# Side-chain preferences of an antibody Fv against ribosomal protein bS20

The target was small ribosomal subunit protein bS20 from Fusobacterium nucleatum subsp. nucleatum: MANSKSAKKRILVAERNRVRNQAVKTRVKTMAKKVLSTIEVKDVEAAKVALSVAYKEFDKAVSKGILKKNTASRKKARLAAKVNSLVSSL

The starting Fv had a heavy chain (HC) and a light chain (LC), each numbered sequentially: VH: QITLKESGPTLVKPTQTLTLTCTFSGFSVSEEGSAFSWIRQPPGKALEWLASISWSGYLVYNPSLKSRLTVTKDTSKNQVVLTMTNMDPVDTATYYCARHAGRGIAYWGQGTLVTVSS VL: DIQMTQSPSSLSTSVGDRVTITCRASQDISNYLAWYQQKPGKAPKLLIYDATKLQSGVASRFSGSGSGTDFTFTISSLQPEDVATYFCQQYYRASRTFGQGTKLEIK

Predicted complex (target, then binder):
């Protein structure tokens, strides 16, 4: 009885953490896509704002251990380069 | 050679819905990096941006007109279509379609005058 | 919205004269400003982009300067074919806004 309740609680906590981590990953992808969308319509202000938000989501994913620091840094740099390149070509 | 041509009615009654079509030649509306806009100019007044759509279909609308505007892209006909509901005499203007090419708007259609009156 | 205020609203001058038109943005738009020429019954023609850069195929007598909020468009020596209305336009935001225009005439 005590082991059965303890095992059920462990399963619930593990599933809660999995769903939360997936939500963070999804938010990162969504914000990165938002940056690209703003560039497509040539909105400099929105692209800069969206890039700042995307950076915060990448940093959040690193602090939660969902992304490695070097992986997040590389992805942030590539996204920033796309913003700078498309803005400069405007 | 890139060209843009607006087509649709030139006279619309108040409350009716306006539908304008921009037909593109010399490039595809799905070409990566392209963005398209609808812009209008009331007689003797400043140009007013209405909406933009990207090559991938991402849309932005003028916030003051958003509830009245719909823009769609028809890749098979190489067209961008503007729909504007509940037309009023103050909406009388020349309507342009345009393509963004790098910086600024280098490609404009000839424009079509739409008059809204009883 | 970013308001674009042009001055003067109209200008009458002579062939060969230097023409100056100003445009002020209600907020800092960096260099994301274009200048257009529009003749009656015609669509606008892009002359200057990024505040200072001449569009391909545009005569060198046209120029632009400024950044931030204050911008200037210049015709170094007015020609008869330059009779038109000139507009500034910001593209810092997707919600593009245009100046009200400056009607240029020859005396």
């Amino acid at each position: 009885m005590a082991n059965s309740k303890s095992a059920k609680k462990r399963i619930l906590v593990a599933e809660r953490n999995r769903v939360r981590n997936q939500a963070v990953k999804t938010r990162v992808k969504t914000m990165a896509k938002k940056v690209l969308s703003t560039i497509e319509v040539k909105d400099v202000e929105a692209a800069k704002v969206a890039l700042s938000v995307a950076y915060k989501e990448f940093d959040k994913a690193v602090s939660k251990g969902i992304l490695k620091k070097n992986t997040a840094s590389r992805k942030k740099a590539r996204l920033a380069a796309k913003v700078n390149s498309l803005v400069s070509s405007l | 050679q890139i060209t843009l041509k607006e087509s649709g009615p030139t006279l619309v009654k108040p409350t009716q819905t306006l539908t304008l079509t921009c037909t593109f030649s010399g490039f595809s509306v799905s070409e990566e990096g392209s963005a398209f806009s609808w812009i209008r100019q009331p007689p003797g007044k400043a140009l007013e941006w209405l909406a933009s759509i990207s090559w991938s279909g991402y849309l932005v609308y003028n916030p003051s007109l958003k509830s009245r505007l719909t823009v769609t892209k028809d890749t098979s006909k190489n067209q961008v279509v503007l729909t504007m509901t509940n037309m009023d005499p103050v909406d009388t203007a020349t309507y342009y379609c345009a393509r963004h090419a790098g910086r600024g708007i280098a490609y404009w259609g000839q424009g079509t005058l739409v008059t809204v009156s009883s | 919205d970013i308001q674009m205020t042009q001055s003067p609203s109209s200008l009458s001058t002579s062939v060969g004269d230097r023409v100056t038109i100003t445009c002020r943005a209600s907020q800092d738009i960096s260099n994301y400003l274009a200048w257009y020429q529009q003749k009656p019954g015609k669509a606008p023609k892009l002359l200057i982009y990024d505040a200072t850069k001449l569009q391909s195929g545009v005569a060198s007598r046209f120029s632009g300067s400024g950044s931030g909020t204050d911008f200037t468009f210049t015709i170094s020596s007015l020609q008869p074919e330059d009779v038109a209305t000139y507009f500034c336009q910001q593209y810092y935001r997707a919600s593009r806004t245009f100046g009200q225009g400056t009607k240029l005439e020859i005396k």

All structures and binding outcomes described here were predicted computationally rather than measured.

## CDR-H2 and the surrounding loops

Combining HC S56->Y in CDR-H2 with HC R103->V in CDR-H3 left the Fv a far weaker predicted binder than the start. HC S56 had hydrogen-bonded to target E40, and HC R103 had rested against target S89. The variant could not be placed reliably. A tyrosine ring may have fitted poorly beside the glutamate, but the changes were not separated. The starting Fv remained the working design.

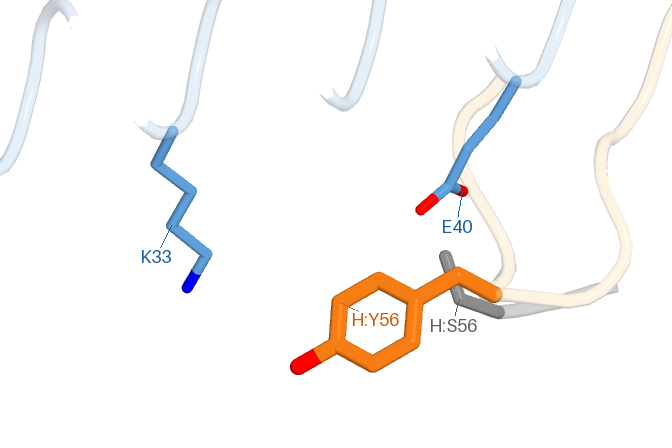
HC S56->Y overlaid on the starting pose near target K33 and E40, with the old side chain gray, the new one orange and target residues blue. Here and below, any dashes link polar atoms that lie close in one sampled model; only those that persist from model to model count as bonds in the text.

The pair LC Y32->V in CDR-L1 and LC Y92->F in CDR-L3 was likely, relative to the working design, about neutral for binding and was not retained. The valine still reached target V44 but no longer V87. The phenylalanine preserved the packing against target V44 and E45 and the backbone hydrogen bond to E45, though not that to V44. The hydroxyl of LC Y92 therefore seemed dispensable.

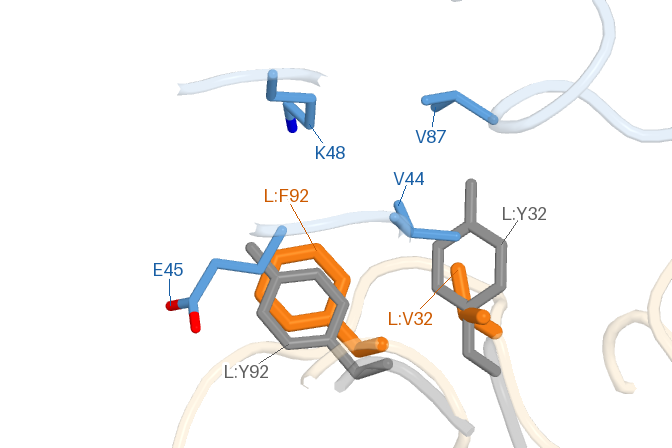
LC Y92->F and LC Y32->V beside target V44, E45, K48 and V87.

Following HC L59->E in CDR-H2, the modelled complex showed essentially unchanged binding. Neither residue made a persistent contact with the target, which probably explained why a new charge was tolerated. The leucine was kept.

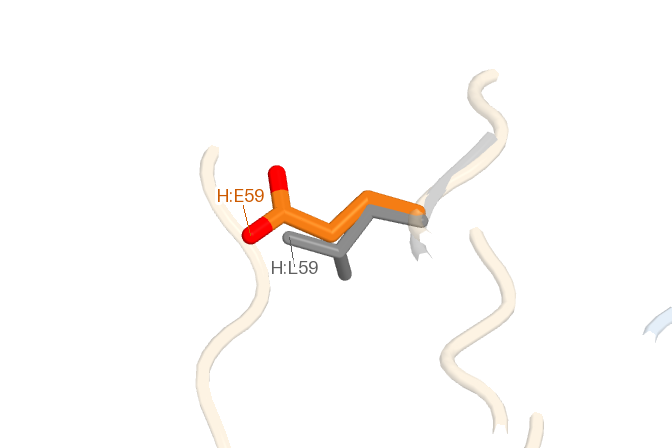
HC L59->E, with no target residue near enough to be drawn.

The HC S56->N variant, modelled with the target, was seemingly a far weaker binder. The serine had hydrogen-bonded to target E40, whereas the asparagine variant had no dependable binding mode. Since asparagine can also donate hydrogen bonds, polarity alone appeared insufficient, and the serine's short reach may have mattered in this version of the loop.

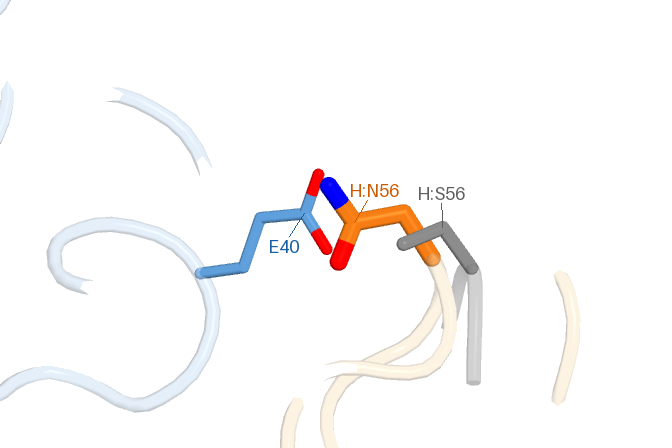
HC S56->N superimposed on the starting pose beside target E40.

In essence, HC W55->R in CDR-H2 pushed predicted binding downward. The indole had lain against target E40, and with arginine no convincing complex emerged. A positive charge might seem a natural partner for glutamate, but here it apparently could not make up for the ring.

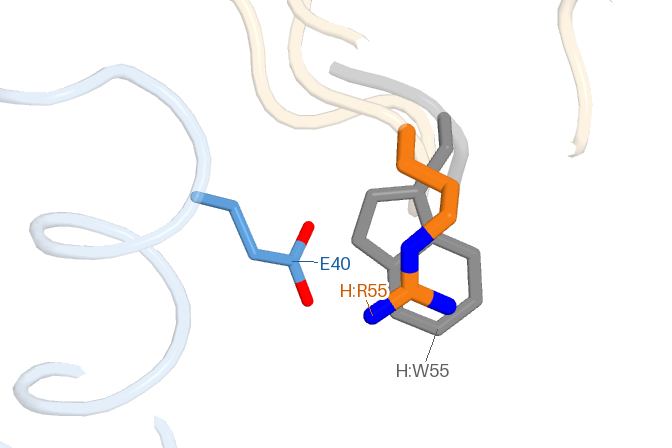
HC W55->R laid onto the starting pose next to target E40.

Together, HC S54->G in CDR-H2 and HC G102->Y in CDR-H3 left the Fv a stronger predicted binder. HC S54 had packed against target E40 and hydrogen-bonded to it, while the glycine only grazed target E40 and V41. However, the backbones of HC W55 and S56 now bonded to that glutamate, suggesting that removing a side chain let the loop close around it. HC Y102, like the glycine before it, merely brushed target K42. Neither change could be credited alone, and both entered the working design.

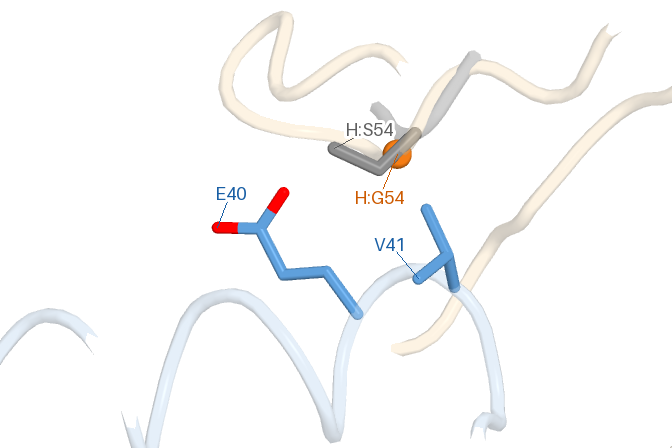
HC S54->G beside target E40 and V41.

## Around target V41, K42 and V44

Pairing HC Y58->L in CDR-H2 with LC R96->Y in CDR-L3 was predicted to be highly detrimental relative to the new working design. HC Y58 had covered target S37 and V41 and hydrogen-bonded to target K34, while LC R96 had bonded to the backbone of target K42. The variant's position on the target was uncertain. Leucine lacks the ring and hydroxyl, and tyrosine the flexible guanidinium, so either loss could have been responsible.

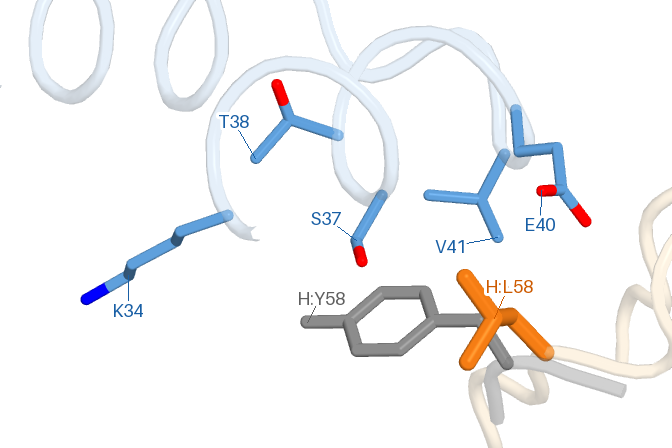
HC Y58->L with target K34, S37, T38, E40 and V41.

Following HC H100->I in CDR-H3, the complex showed improved computed binding, and the change was carried forward. Both residues packed against target K42. Because much of a lysine side chain is hydrocarbon, isoleucine plausibly offered it a better surface than the polar imidazole did. Elsewhere, LC Q27 gained a hydrogen bond to target E45 and LC D50 lost its bond to target S89, so the effect may not have been purely local.

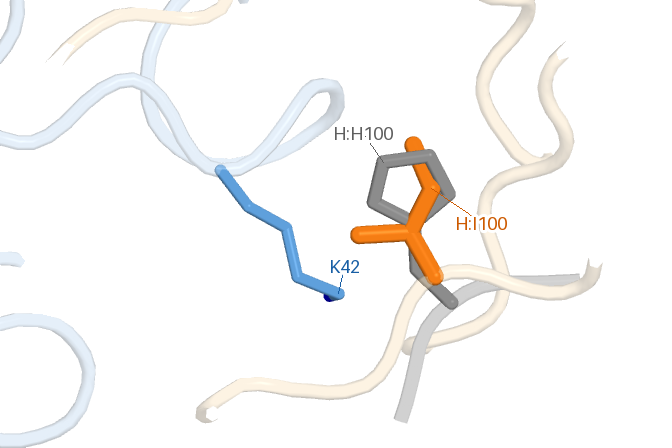
HC H100->I next to target K42.

The LC Y32->W variant appeared, in the model, to be a weaker binder than the working design. The tyrosine had packed against target V44 and hydrogen-bonded to the backbone of target V87. Tryptophan touched both residues without making that bond, and HC Y102 came to rest on target S89. As the smaller valine had been tolerated in an earlier pair, the indole's bulk may have mattered as well as the missing hydroxyl.

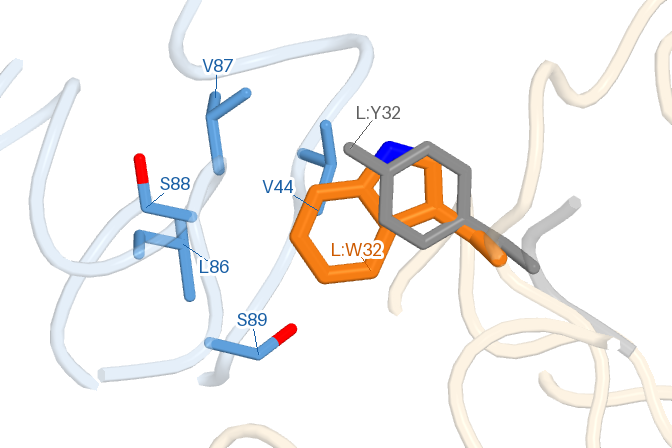
LC Y32->W among target V44, L86, V87, S88 and S89.

## The CDR-H2 turn at target E40

On balance, HC W55->N with HC S56->R moved predicted binding in neither direction, and the pair was not adopted. The asparagine scarcely reached target E40. The arginine lost the serine's side-chain hydrogen bond but kept the backbone one and lay along the glutamate, as HC Y58 now did too. This packing may have compensated for the indole. Neither original side chain was thus indispensable, at least when they were exchanged together in the loop containing HC G54.

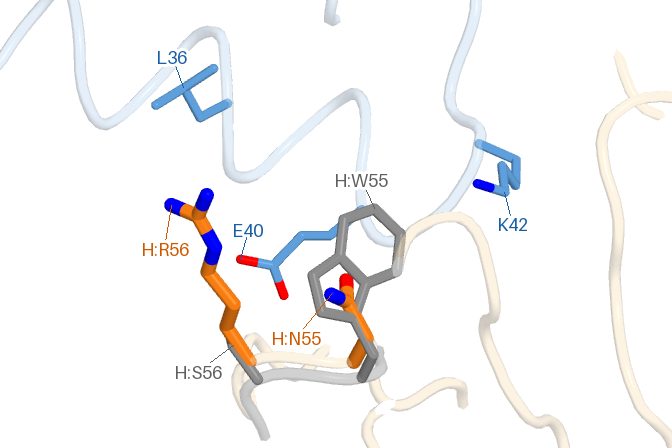
HC S56->R and HC W55->N near target L36, E40 and K42.

Introducing HC G54->D and HC G57->N left the Fv a much weaker binder in the prediction. Both glycines had sat at the edge of contact with target E40, and no reliable complex was obtained without them. Added side chains could have crowded or strained the turn, and the aspartate would have brought negative charge toward the glutamate. These explanations could not be distinguished.

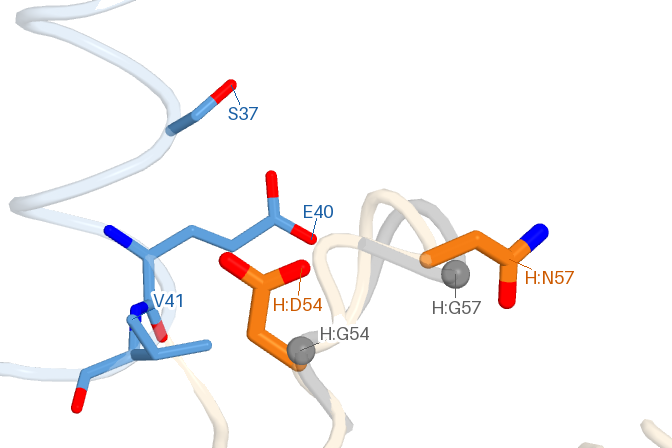
HC G54->D and HC G57->N overlaid on the working design's pose near target S37, E40 and V41.

## CDR-H3, CDR-L3 and their neighbours

The combination of HC R103->Y and LC Y92->R was likely detrimental to binding relative to the working design. HC Y103 packed against target L90 in place of the arginine's hydrogen bond to the backbone of target S88. LC R92 formed a salt bridge with target E45 but gave up the tyrosine's packing and backbone bond with target V44, and LC Q27 lost its bond to target E45. The new ion pair apparently did not repay these combined losses.

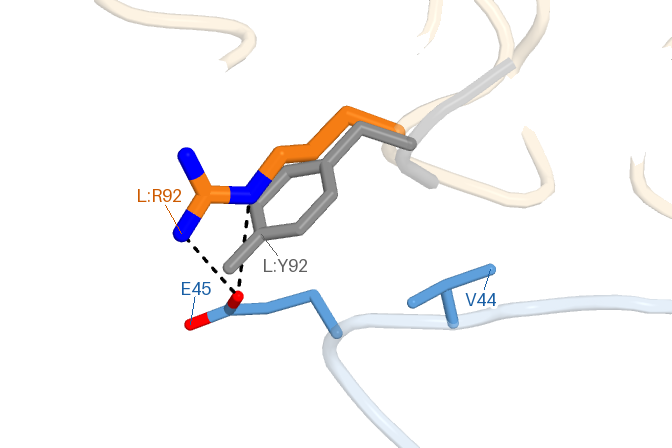
LC Y92->R beside target V44 and E45.

Following HC G104->I in CDR-H3 and LC Y91->H in CDR-L3, the modelled complex showed improved binding, and both changes joined the working design. HC position 104 had no lasting target contact before or after. LC Y91 had skimmed target K42 and V44, and the histidine skimmed only V44. A backbone hydrogen bond appeared elsewhere, between HC G57 and target E40. The changed residues' own contacts did not explain the gain, which may have come indirectly through loop conformation.

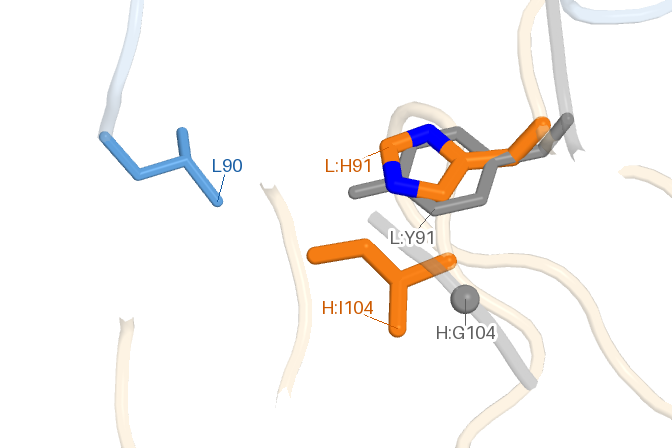
LC Y91->H and HC G104->I, shown with target L90.

The HC W55->R variant, now modelled on this working design, was seemingly a far weaker binder. The tryptophan had engaged target E40 through both packing and a backbone hydrogen bond, and arginine again yielded no trustworthy placement. Given that asparagine had been tolerated here alongside HC R56, the cause may have been arginine's long, charged side chain at position 55, or loss of the ring without compensation from its neighbour.

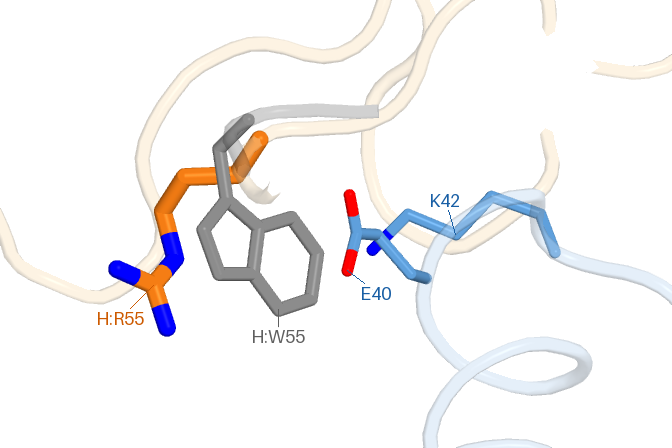
HC W55->R superimposed on the working design's pose near target E40 and K42.

Overall, HC G54->R with HC Y58->A drove expected binding sharply downward. HC G54 had only just reached target E40 and V41, while HC Y58 had packed against target S37 and V41 and bonded to E40 through its backbone. The variant could not be positioned with confidence. Arginine may have overfilled a tight space while alanine removed the aromatic cover from the target helix, but their separate costs remained unknown.

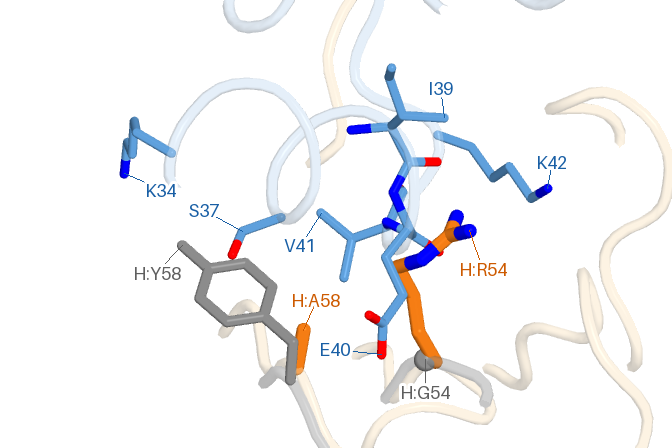
HC Y58->A and HC G54->R laid onto the working design's pose beside target K34, S37, E40, V41 and K42.

Making HC R103->E together with LC R96->K left the Fv a weaker predicted binder. HC R103 had hydrogen-bonded to the backbone of target L86 and S88, whereas the glutamate lay against target V44 and V87. LC K96 hardly reached target K42, whose backbone the arginine had bonded. HC Y102 gained packing near the target's C-terminus, but HC Y58 lost its packing with target V41 and LC Y32 its bond to target V87. The arginines probably served as donors to backbone carbonyls, a role that glutamate cannot fill and the shorter lysine did not reproduce.

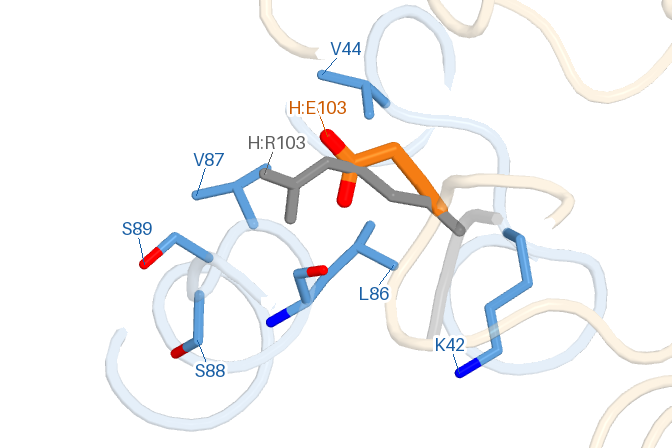
HC R103->E among target K42, V44, L86, V87, S88 and S89.

The CDR-L3 pair LC Y92->D and LC R93->K was likely, compared with the working design, unfavorable for binding. The lysine preserved the arginine's packing and salt bridge with target E45. The aspartate kept the backbone hydrogen bonds to target V44 and E45, but lost the ring's packing and placed a negative charge near E45. The contacts pointed to the aspartate as the more probable cause, although it was not tested alone.

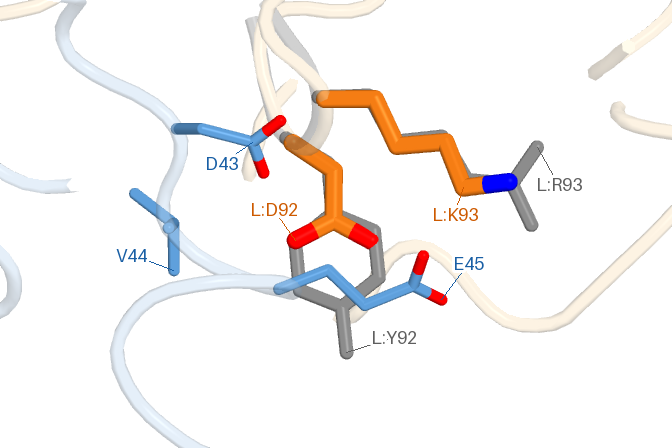
LC Y92->D and LC R93->K beside target D43, V44 and E45.

Following HC Y102->F in CDR-H3 and LC K53->R in CDR-L2, the complex showed about the same computed binding, and neither change was kept. HC Y102 had made a backbone hydrogen bond to target K42 and packed against target L90, while the phenylalanine had only glancing contacts. Both residues at LC position 53 stayed at the fringe of target S89 and L90. The tyrosine's particular contacts therefore seemed to contribute little.

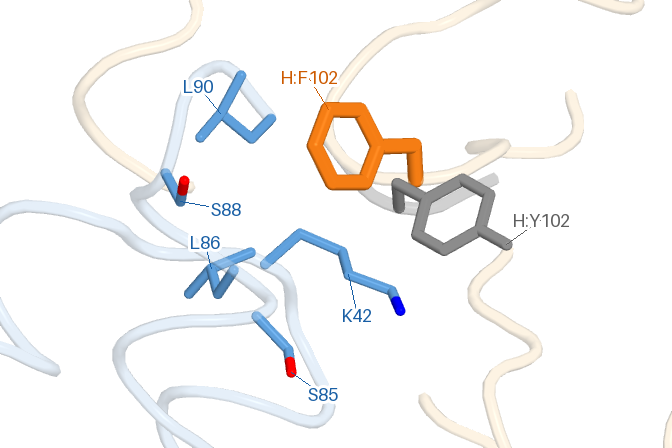
HC Y102->F near target K42, S85, L86, S88 and L90.

## The interface as a whole

The best design carried HC S54->G, H100->I, G102->Y and G104->I together with LC Y91->H. It was predicted to bind far better than the start, and its interface was modelled with moderate confidence.

Its sequence was: VH: QITLKESGPTLVKPTQTLTLTCTFSGFSVSEEGSAFSWIRQPPGKALEWLASIGWSGYLVYNPSLKSRLTVTKDTSKNQVVLTMTNMDPVDTATYYCARIAYRIIAYWGQGTLVTVSS VL: DIQMTQSPSSLSTSVGDRVTITCRASQDISNYLAWYQQKPGKAPKLLIYDATKLQSGVASRFSGSGSGTDFTFTISSLQPEDVATYFCQQHYRASRTFGQGTKLEIK

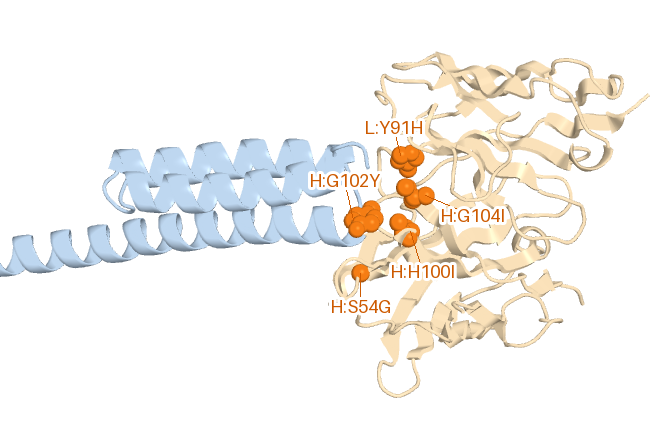
The whole final complex, with the target pale blue, the Fv pale orange and side chains that differ from the start as orange spheres.

The predictions favored a binder that gripped target E40 to E45, largely through hydrogen bonds involving backbone atoms. In CDR-H2, the preferred arrangement had glycine at HC 54 and 57, backbone bonds from HC 55 to 58 to target E40, and the ring of HC Y58 over target S37 and V41. HC W55 and S56 suited this turn, although asparagine and arginine together served about as well. Against target K42, HC 100 favored an aliphatic side chain over histidine.

The models also preferred tyrosine over tryptophan at LC 32. Paired changes supported, less directly, an aromatic ring at LC 92 against target V44 and E45, and arginines at LC 96 and HC 103 to reach the target backbone. Either arginine or lysine at LC 93 formed the salt bridge with target E45, and HC I104 with LC H91 was favored despite little direct contact.

The predictions argued against arginine at HC 55, asparagine alone at HC 56 and, within pairs, charged residues at HC 54 or LC 92. Adding a positive charge near a target glutamate never came with better predicted binding, so preserving close packing and backbone hydrogen bonds appeared the better guide.